# Tuning a minibinder against a hydrogenase maturation protease

The target is a hydrogenase maturation protease from Pseudomonadota: MSTAGPAPLLVFGWGNLSRGDDALGPLCINHLRAAFAHDTRVEFLDDYQLQVEHALDLVGRERVLFIDASVAAQAPFEALPVAPAQDASYSTHAMSPQALLHVYTQLQGTPPPPCTQLAIRADHFGLGEAPTAQALAHLAHAQAWAAQWIDHA

The starting binder has 65 residues: MSFEELAEELIEYAERHGFEVREFRRRIRERPVVVAEKEEDGKIEIFLLAERNGEAELYVVELNR

Here is the predicted structure of the unmutated complex.
Amino acid sequence: MSTAGPAPLLVFGWGNLSRGDDALGPLCINHLRAAFAHDTRVEFLDDYQLQVEHALDLVGRERVLFIDASVAAQAPFEALPVAPAQDASYSTHAMSPQALLHVYTQLQGTPPPPCTQLAIRADHFGLGEAPTAQALAHLAHAQAWAAQWIDHA
Amino acid sequence: MSFEELAEELIEYAERHGFEVREFRRRIRERPVVVAEKEEDGKIEIFLLAERNGEAELYVVELNR
Repeated sequence: MSTAGPAPLLVFGWGNLSRGDDALGPLCINHLRAAFAHDTRVEFLDDYQLQVEHALDLVGRERVLFIDASVAAQAPFEALPVAPAQDASYSTHAMSPQALLHVYTQLQGTPPPPCTQLAIRADHFGLGEAPTAQALAHLAHAQAWAAQWIDHA
Repeated sequence: MSFEELAEELIEYAERHGFEVREFRRRIRERPVVVAEKEEDGKIEIFLLAERNGEAELYVVELNR
């Protein structure tokens, strides 16, 4: 890939593909990865959840976009800045973006790059279920927004 | 000290002190990483060993639960 440094844009989506609307993050990433397959300005990651080592993937980035499903987001989605927080919840099952940015500040000794969380409205999380039609409609709006975020770097 | 030597030391320390350990390669850039983490008294202590610019670096991070 690059020997001079990482792509300036990182787009990272997470969630459980087997848990209904929790699939929206990875599905968004699959769509964007295909749409921007030849764009060297952006790298895409997906995972089950955020993990502490993902703080290393933020190093050298100009801007970062986090994408996940949220029961708290207003439909179809909300896009809000993310700041580091040491007191943000971290459990054995999930790390928050705020906690990840706190890890970043401890690793780097500097503020993180600008980060945005694209939280896609989600309501149903049954094991083995597909995302709902409503969630997929929200996803489509979020995909369009994220594409503009990448294009307006 | 090489990444391999530091990783061996970290894994040994982690096993003795009840840390959970993960060894893997990062999906971006495929560099090796060792993570050791332990929750105690409402805090999560994390050791993160990674290569950066060809040198092994060990980070110590604490999060509140």

The target site combines a largely hydrophobic helical surface (Val52, Leu56, Tyr90, Val103, Leu107) with an acidic region (Glu43, Asp46, Glu53, Asp57). The binder covers it with four strands, the first strand and its following loop facing the acidic side.

All structures here, and all gains, losses and ties, are computed estimates rather than measurements. Each mutant is made from, and compared with, the parent sequence, meaning the best binder so far.

## 1. I28S, V61I, N64D, R65A

Binder Ile28 rests against target Glu43 and Leu45, and Val61 against target Val103 and Gln106. Binder Asn64 hydrogen-bonds to target Gln86 and Asp87, while Arg65 grazes target Tyr90.

The mutant is computed to be favorable and becomes the parent sequence. The binder shifts, and its Ile61 reaches target Leu107 while keeping Val103. Extra hydrophobic burial may outweigh the contacts lost at positions 28 and 64, though no mutation is isolated.

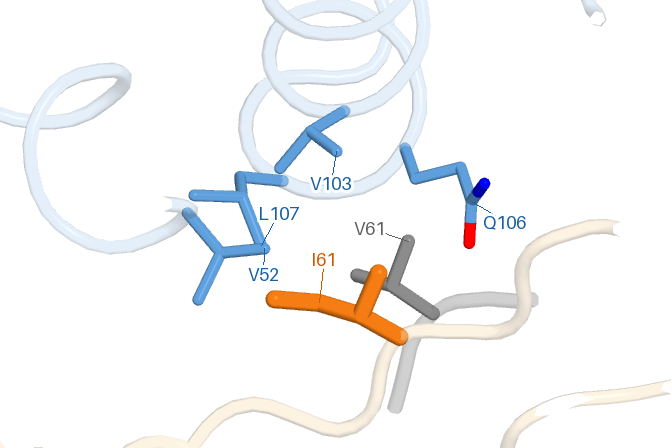
V61I (old side chain gray, new orange) with target Val52, Val103, Gln106 and Leu107 (blue). Here and below, any dashes link polar atoms that lie close in one sampled model; the text counts only contacts that most of the models share.

## 2. R29N, E37V

Binder Arg29 forms a salt bridge with target Glu43, and Glu37 lies against target Tyr90 and hydrogen-bonds to it.

This pair is computed to be strongly unfavorable. Neither replacement keeps a steady target contact. Asparagine lacks the charge and valine the hydrogen-bonding group, so either loss could be responsible.

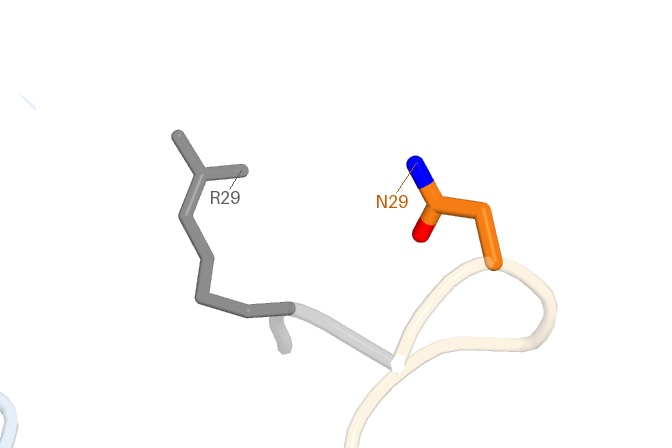
R29N, with the old binder laid onto the new pose and no target residue close enough to draw.

## 3. E37M, I61M

Binder Glu37 bonds to target Tyr90, while Ile61 sits against target Val103 and Leu107.

The methionines are computed to be strongly unfavorable. Binder Met37 only brushes the tyrosine, and Met61 trades target Leu107 for Gln106. Losing both a hydrogen bond and a hydrophobic contact plausibly explains the drop.

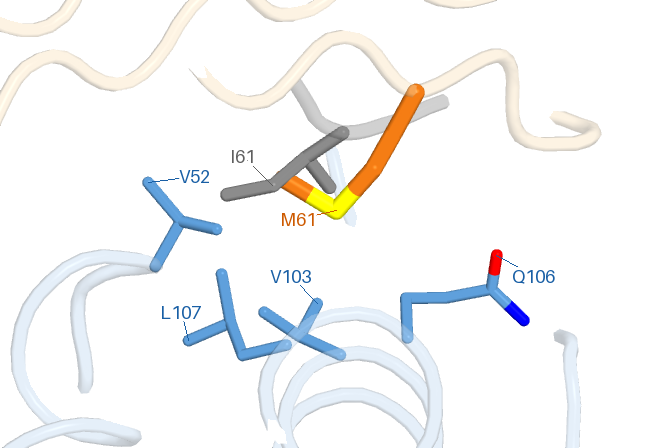
I61M with target Val52, Val103, Gln106 and Leu107.

## 4. R27K, E30N, E40V

Binder Arg27 hydrogen-bonds to the backbone of target Asp46. Binder Glu30 and Glu40 have no steady target partners.

The combination is computed to be favorable and is carried forward. Binder Lys27 keeps the backbone bond and adds a salt bridge to the same aspartate. Removing the glutamates may also ease repulsion from the acidic site.

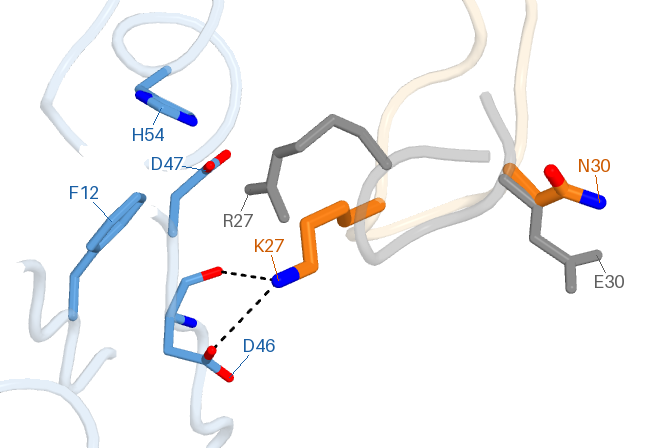
R27K and E30N with target Phe12, Asp46, Asp47 and His54.

## 5. E37M, A50E

Binder Glu37 engages target Tyr90, and Ala50 lightly touches target Leu56.

The result is computed to be unfavorable. Binder Met37 moves to target Thr92, and Glu50 leans on target Leu56. The missing tyrosine bond is a likely cost, although a carboxylate beside leucine may also hurt.

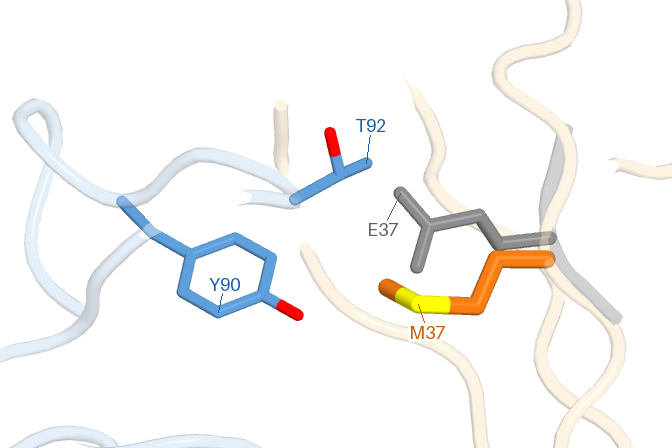
E37M with target Tyr90 and Thr92.

## 6. S2T, E37Q, E55K

Of binder Ser2, Glu37 and Glu55, only Glu37 has a steady partner, target Tyr90.

The mutant is computed to be neutral, so the parent sequence stays. Binder Gln37 preserves both the hydrogen bond and the packing, suggesting that this position needs a polar group more than a charge.

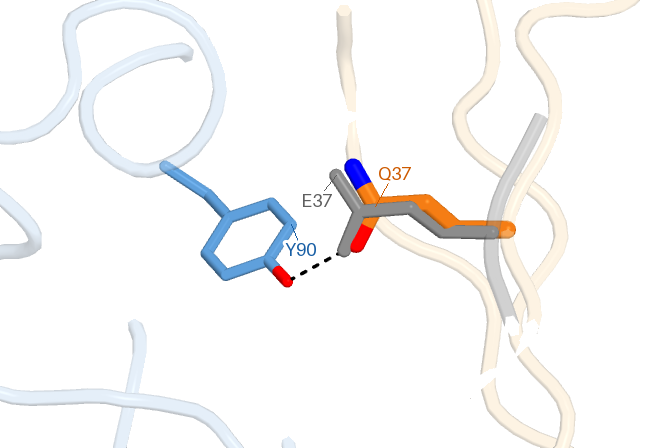
E37Q with target Tyr90.

## 7. R26Y, R29L, L48R, L63M

Binder Arg26 and Arg29 pair with target Asp57 and Glu43, respectively. Binder Leu48 covers target Glu53 and Leu56, and binder Leu63 meets target Tyr90 and Val103.

Together these are computed to be strongly unfavorable, and the binder cannot be placed reliably. Removing salt bridges while putting a charge against a leucine is a plausible cause, but there are no contacts to check.

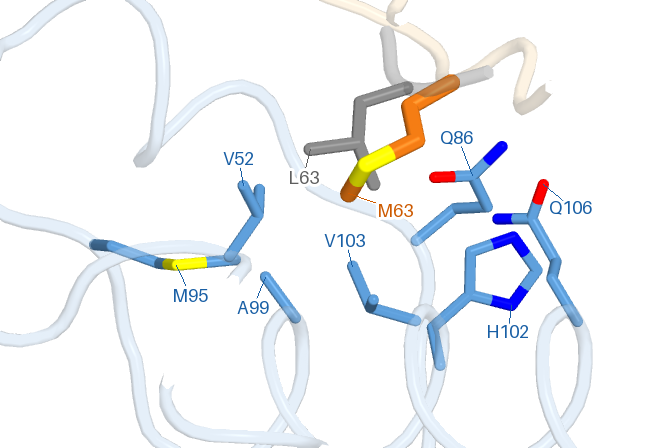
L63M laid onto the earlier pose, with target Val52, Gln86, Met95, Ala99, His102, Val103 and Gln106.

## 8. I61V, D64S

Binder Ile61 spans target Val103 and Leu107, and Asp64 rests on target Gln86.

Shortening both is computed to be unfavorable. Binder Val61 contacts target Gln106 in place of Leu107, and Ser64 moves to target Asp87. This echoes mutant 1 in suggesting that isoleucine's extra carbon is useful.

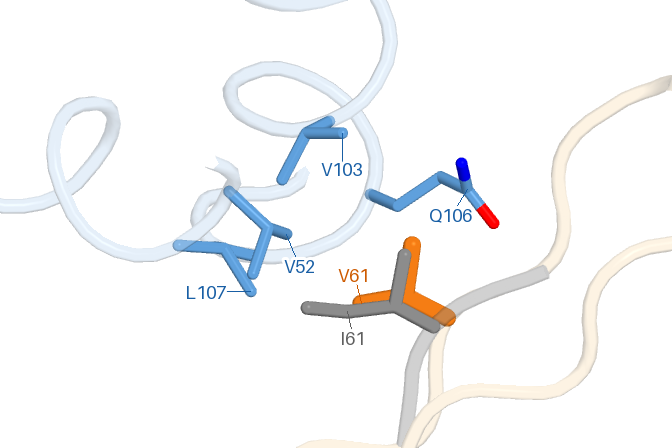
I61V with target Val52, Val103, Gln106 and Leu107.

## 9. F24H, I46W

Binder Phe24 lies against target Glu53, and Ile46 against target Val52 and Tyr90.

The net effect is computed to be neutral, and neither mutation is kept. Binder His24 hydrogen-bonds to target Glu53, and Trp46 extends to target Met95. However, binder Glu37 loses its bond to target Tyr90, so gains and losses may cancel.

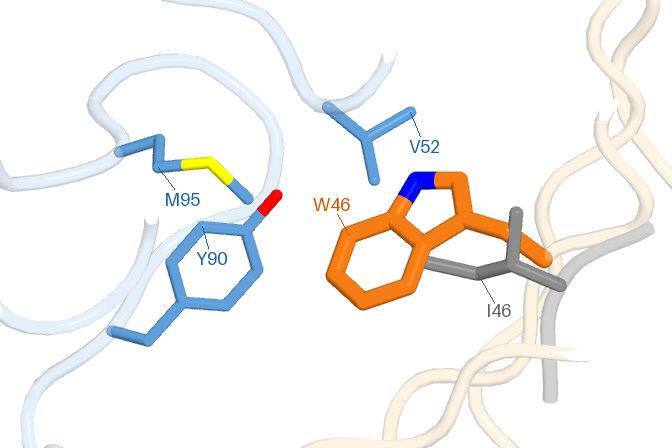
I46W with target Val52, Tyr90 and Met95.

## 10. R22E, F24L, E62D, D64E

Binder Arg22 forms a salt bridge with target Glu53, which binder Phe24 also touches. The backbone of binder Glu62 bonds to target Gln106, and Asp64 meets target Gln86.

This mutant is computed to be strongly unfavorable. In a shifted pose, binder Glu22 turns to target His93, Leu24 disengages, and Arg26 leaves target Asp57 for Glu53. Positions 62 and 64 keep their partners, making the charge reversal the likelier culprit.

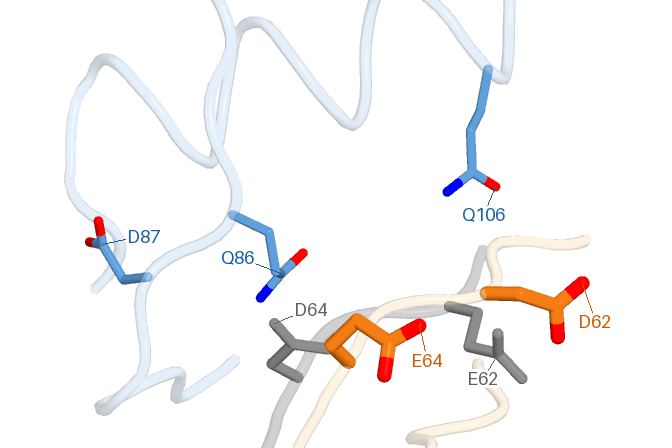
D64E and E62D with target Gln86, Asp87 and Gln106.

## 11. R22S, I61N

Binder Arg22 pairs with target Glu53, while Ile61 covers target Val103 and Leu107.

These polar replacements are computed to be strongly unfavorable, leaving no trustworthy pose. Presumably the binder suffers from giving up a salt bridge and a hydrophobic anchor at once.

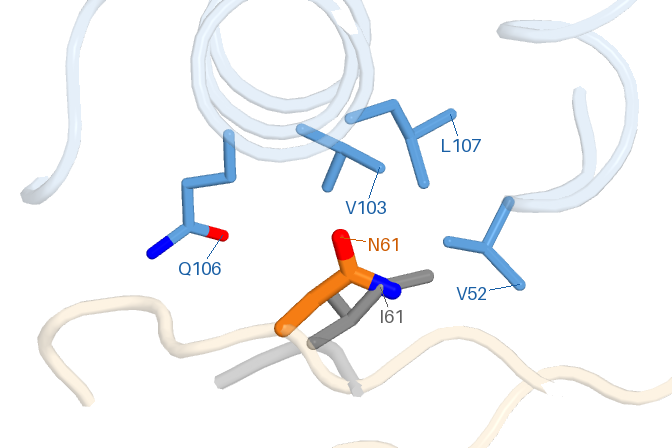
I61N with target Val52, Val103, Gln106 and Leu107.

## 12. S28K, I46W

Binder Ser28 touches target Leu45 and hydrogen-bonds to target Asp57. Binder Ile46 contacts target Val52 and Tyr90.

The pair is computed to be strongly unfavorable. Binder Lys28 meets target Glu43 and Trp46 reaches target Met95, but binder Lys27 loses its salt bridge and Glu37 its hydrogen bond. Since mutant 9 tolerates I46W, either lysine fits poorly here or binder His24 compensates there.

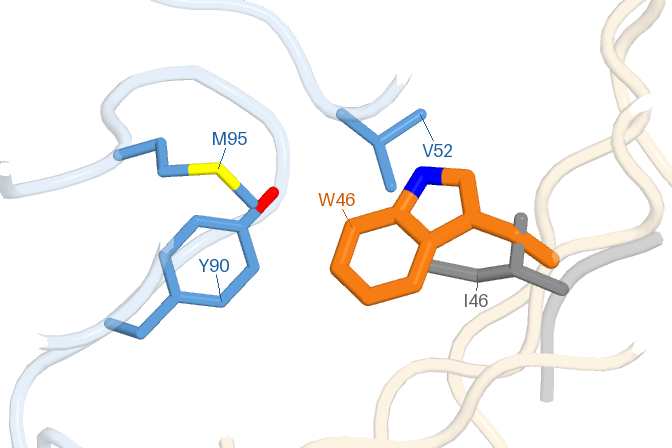
I46W with target Val52, Tyr90 and Met95.

## 13. R26K, I61N, L63M, A65L

Binder Arg26 engages target Leu56 and Asp57. Binder Ile61 and Leu63 together cover target Tyr90, Val103 and Leu107, while Ala65 skims target Ala88 and Ser91.

The set is computed to be strongly unfavorable, and its placement is uncertain. It shares I61N with mutant 11, hinting that an amide suits this hydrophobic patch poorly, though the other mutations could contribute.

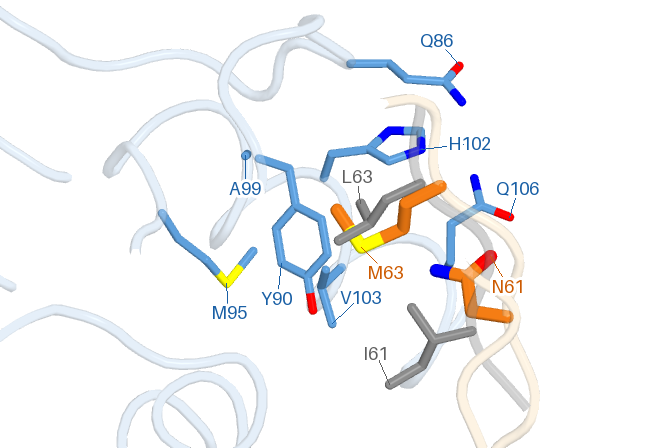
L63M and I61N with target Gln86, Tyr90, Met95, Ala99, His102, Val103 and Gln106.

## 14. E37F, K43R, R52E

Binder Glu37 and Arg52 hydrogen-bond to target Tyr90 and Gln108, respectively. Binder Lys43 makes no lasting contact.

The outcome is computed to be unfavorable. Binder Phe37 settles on target Thr92, Glu52 only grazes target Leu56, and binder Arg43 stays free. Both hydrogen bonds disappear, and an aromatic ring seems no substitute for a polar group at position 37.

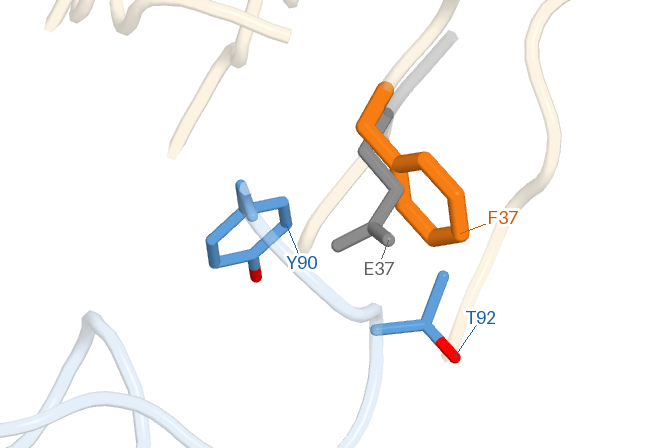
E37F with target Tyr90 and Thr92.

## 15. S28G, V40E

Binder Ser28 contacts target Leu45 and Asp57, whereas binder Val40 has no steady partner.

These mutations are computed to be unfavorable. Neither new residue holds a target contact, and binder Lys27 loses its salt bridge to target Asp46. Glycine may loosen the loop, and the restored negative charge may add repulsion.

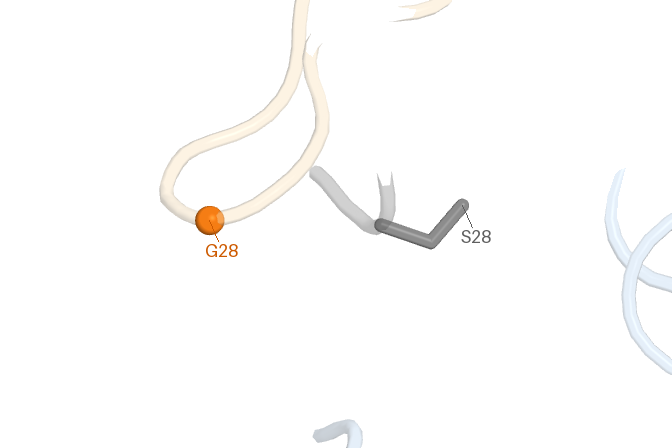
S28G, with the old binder laid onto the new pose and no target residue near enough to show.

## 16. E37D, D64I

Binder Glu37 bonds to target Tyr90, and Asp64 sits against target Gln86.

The exchange is computed to be neutral and is not carried forward. Binder Asp37 keeps the tyrosine bond despite being shorter, and Ile64 still meets the glutamine. Position 64 apparently accepts quite different chemistry.

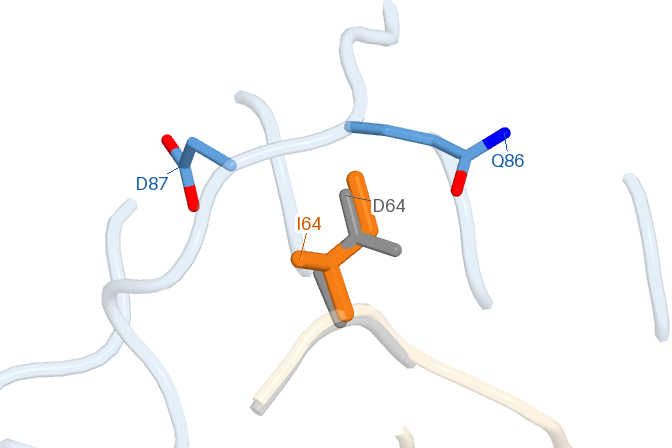
D64I with target Gln86 and Asp87.

## 17. R22M, I46L, Y59M

Binder Arg22 pairs with target Glu53, Ile46 touches target Val52 and Tyr90, and Tyr59 lies across target Leu56 and Leu107.

This combination is computed to be strongly unfavorable. Binder Met59 keeps its partners, but Met22 disengages and Leu46 loses target Val52. As in mutant 10, binder Arg26 abandons target Asp57 for Glu53, suggesting that Arg22 helps keep the first strand aligned.

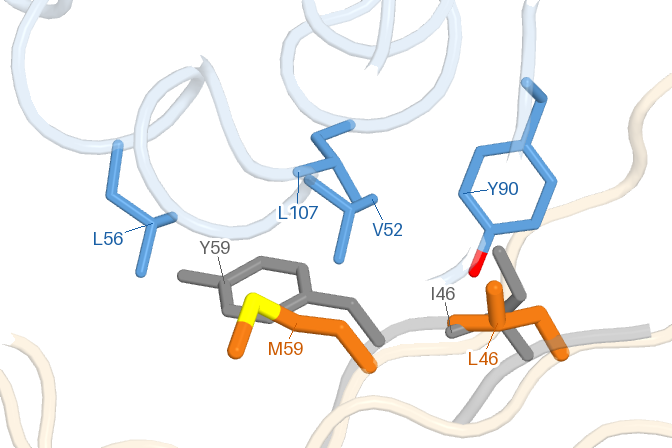
Y59M and I46L with target Val52, Leu56, Tyr90 and Leu107.

## 18. S28I, R52E

Binder Ser28 touches target Leu45 and bonds to target Asp57, while Arg52 bonds to target Gln108.

The pair is computed to be favorable and joins the parent sequence. Binder Ile28, the starting residue restored, nestles against target Leu45 and Asp57, and binder Lys27 now touches that leucine too. Binder Glu52 only skims target Leu56, so improved loop packing is the likelier explanation, though it is not isolated.

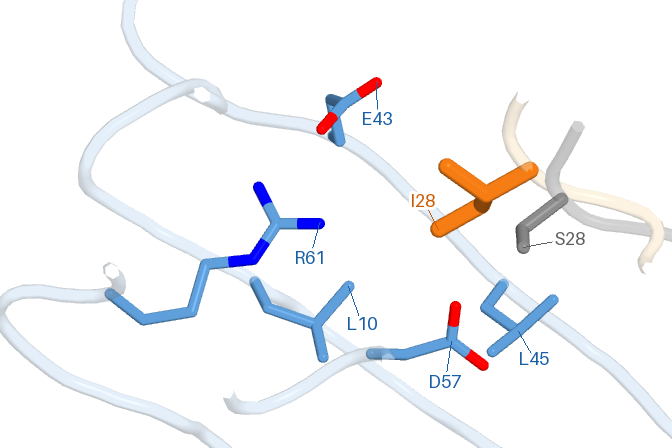
S28I with target Leu10, Glu43, Leu45, Asp57 and Arg61.

## 19. F24W, I28Y, I61Q, D64T

Binder Phe24 contacts target Glu53, Ile28 meets target Leu45 and Asp57, and Ile61 covers target Val103 and Leu107. Binder Asp64 brushes the target loop from Gln86 to Ala88.

The mutant is computed to be strongly unfavorable, with no dependable binding geometry. Larger rings may crowd the interface, and glutamine puts a polar group on a hydrophobic patch, but both explanations are conjecture.

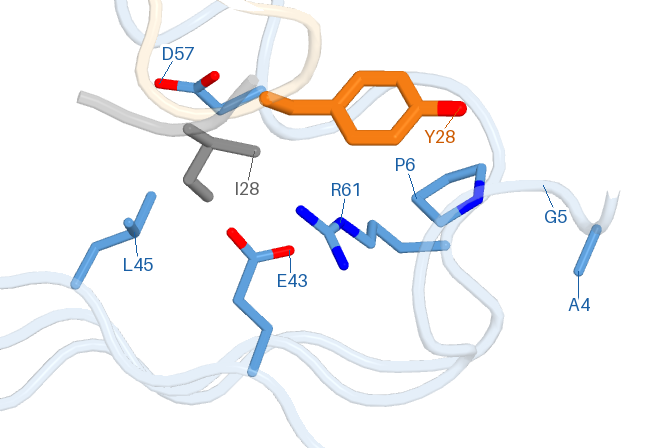
I28Y with target Ala4, Gly5, Pro6, Glu43, Leu45, Asp57 and Arg61.

## What the target wants

The best design overall is mutant 18: MSFEELAEELIEYAERHGFEVREFRRKIRNRPVVVAEKEVDGKIEIFLLAEENGEAELYVIELDA

It differs from the start by R27K, E30N, E40V, R52E, V61I, N64D and R65A. It is computed to be far more favorable than the starting binder, with a confidently predicted interface.

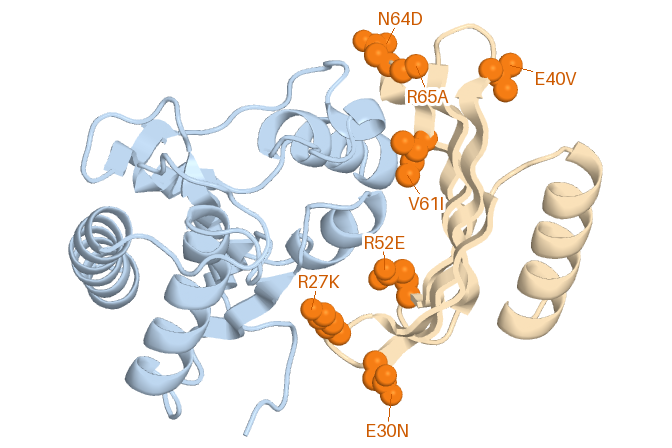
The final complex, with the target pale blue, the binder pale orange and side chains that differ from the start as orange spheres.

Because mutations always come in groups, preferences at single positions are inferences. Along the acidic region, the predictions favor positive side chains: binder Arg22, Arg26 and Arg29 pair with target Glu53, Asp57 and Glu43, and binder Lys27 bonds to the backbone of target Asp46. Within that loop, isoleucine at position 28 suits target Leu45, with serine also workable.

Over the helices, the predictions favor hydrophobic coverage by binder Ile44, Ile46, Leu48, Tyr59, Ile61 and Leu63. Isoleucine at 61 reaches target Leu107, which valine and methionine miss. Binder position 37 prefers a hydrogen-bonding partner for target Tyr90, and glutamate, glutamine and aspartate all serve.

The predictions argue against nonpolar residues at binder position 37, amides at 61 and replacing the arginine at 22. More tentatively, they also disfavor glycine, lysine or tyrosine at 28.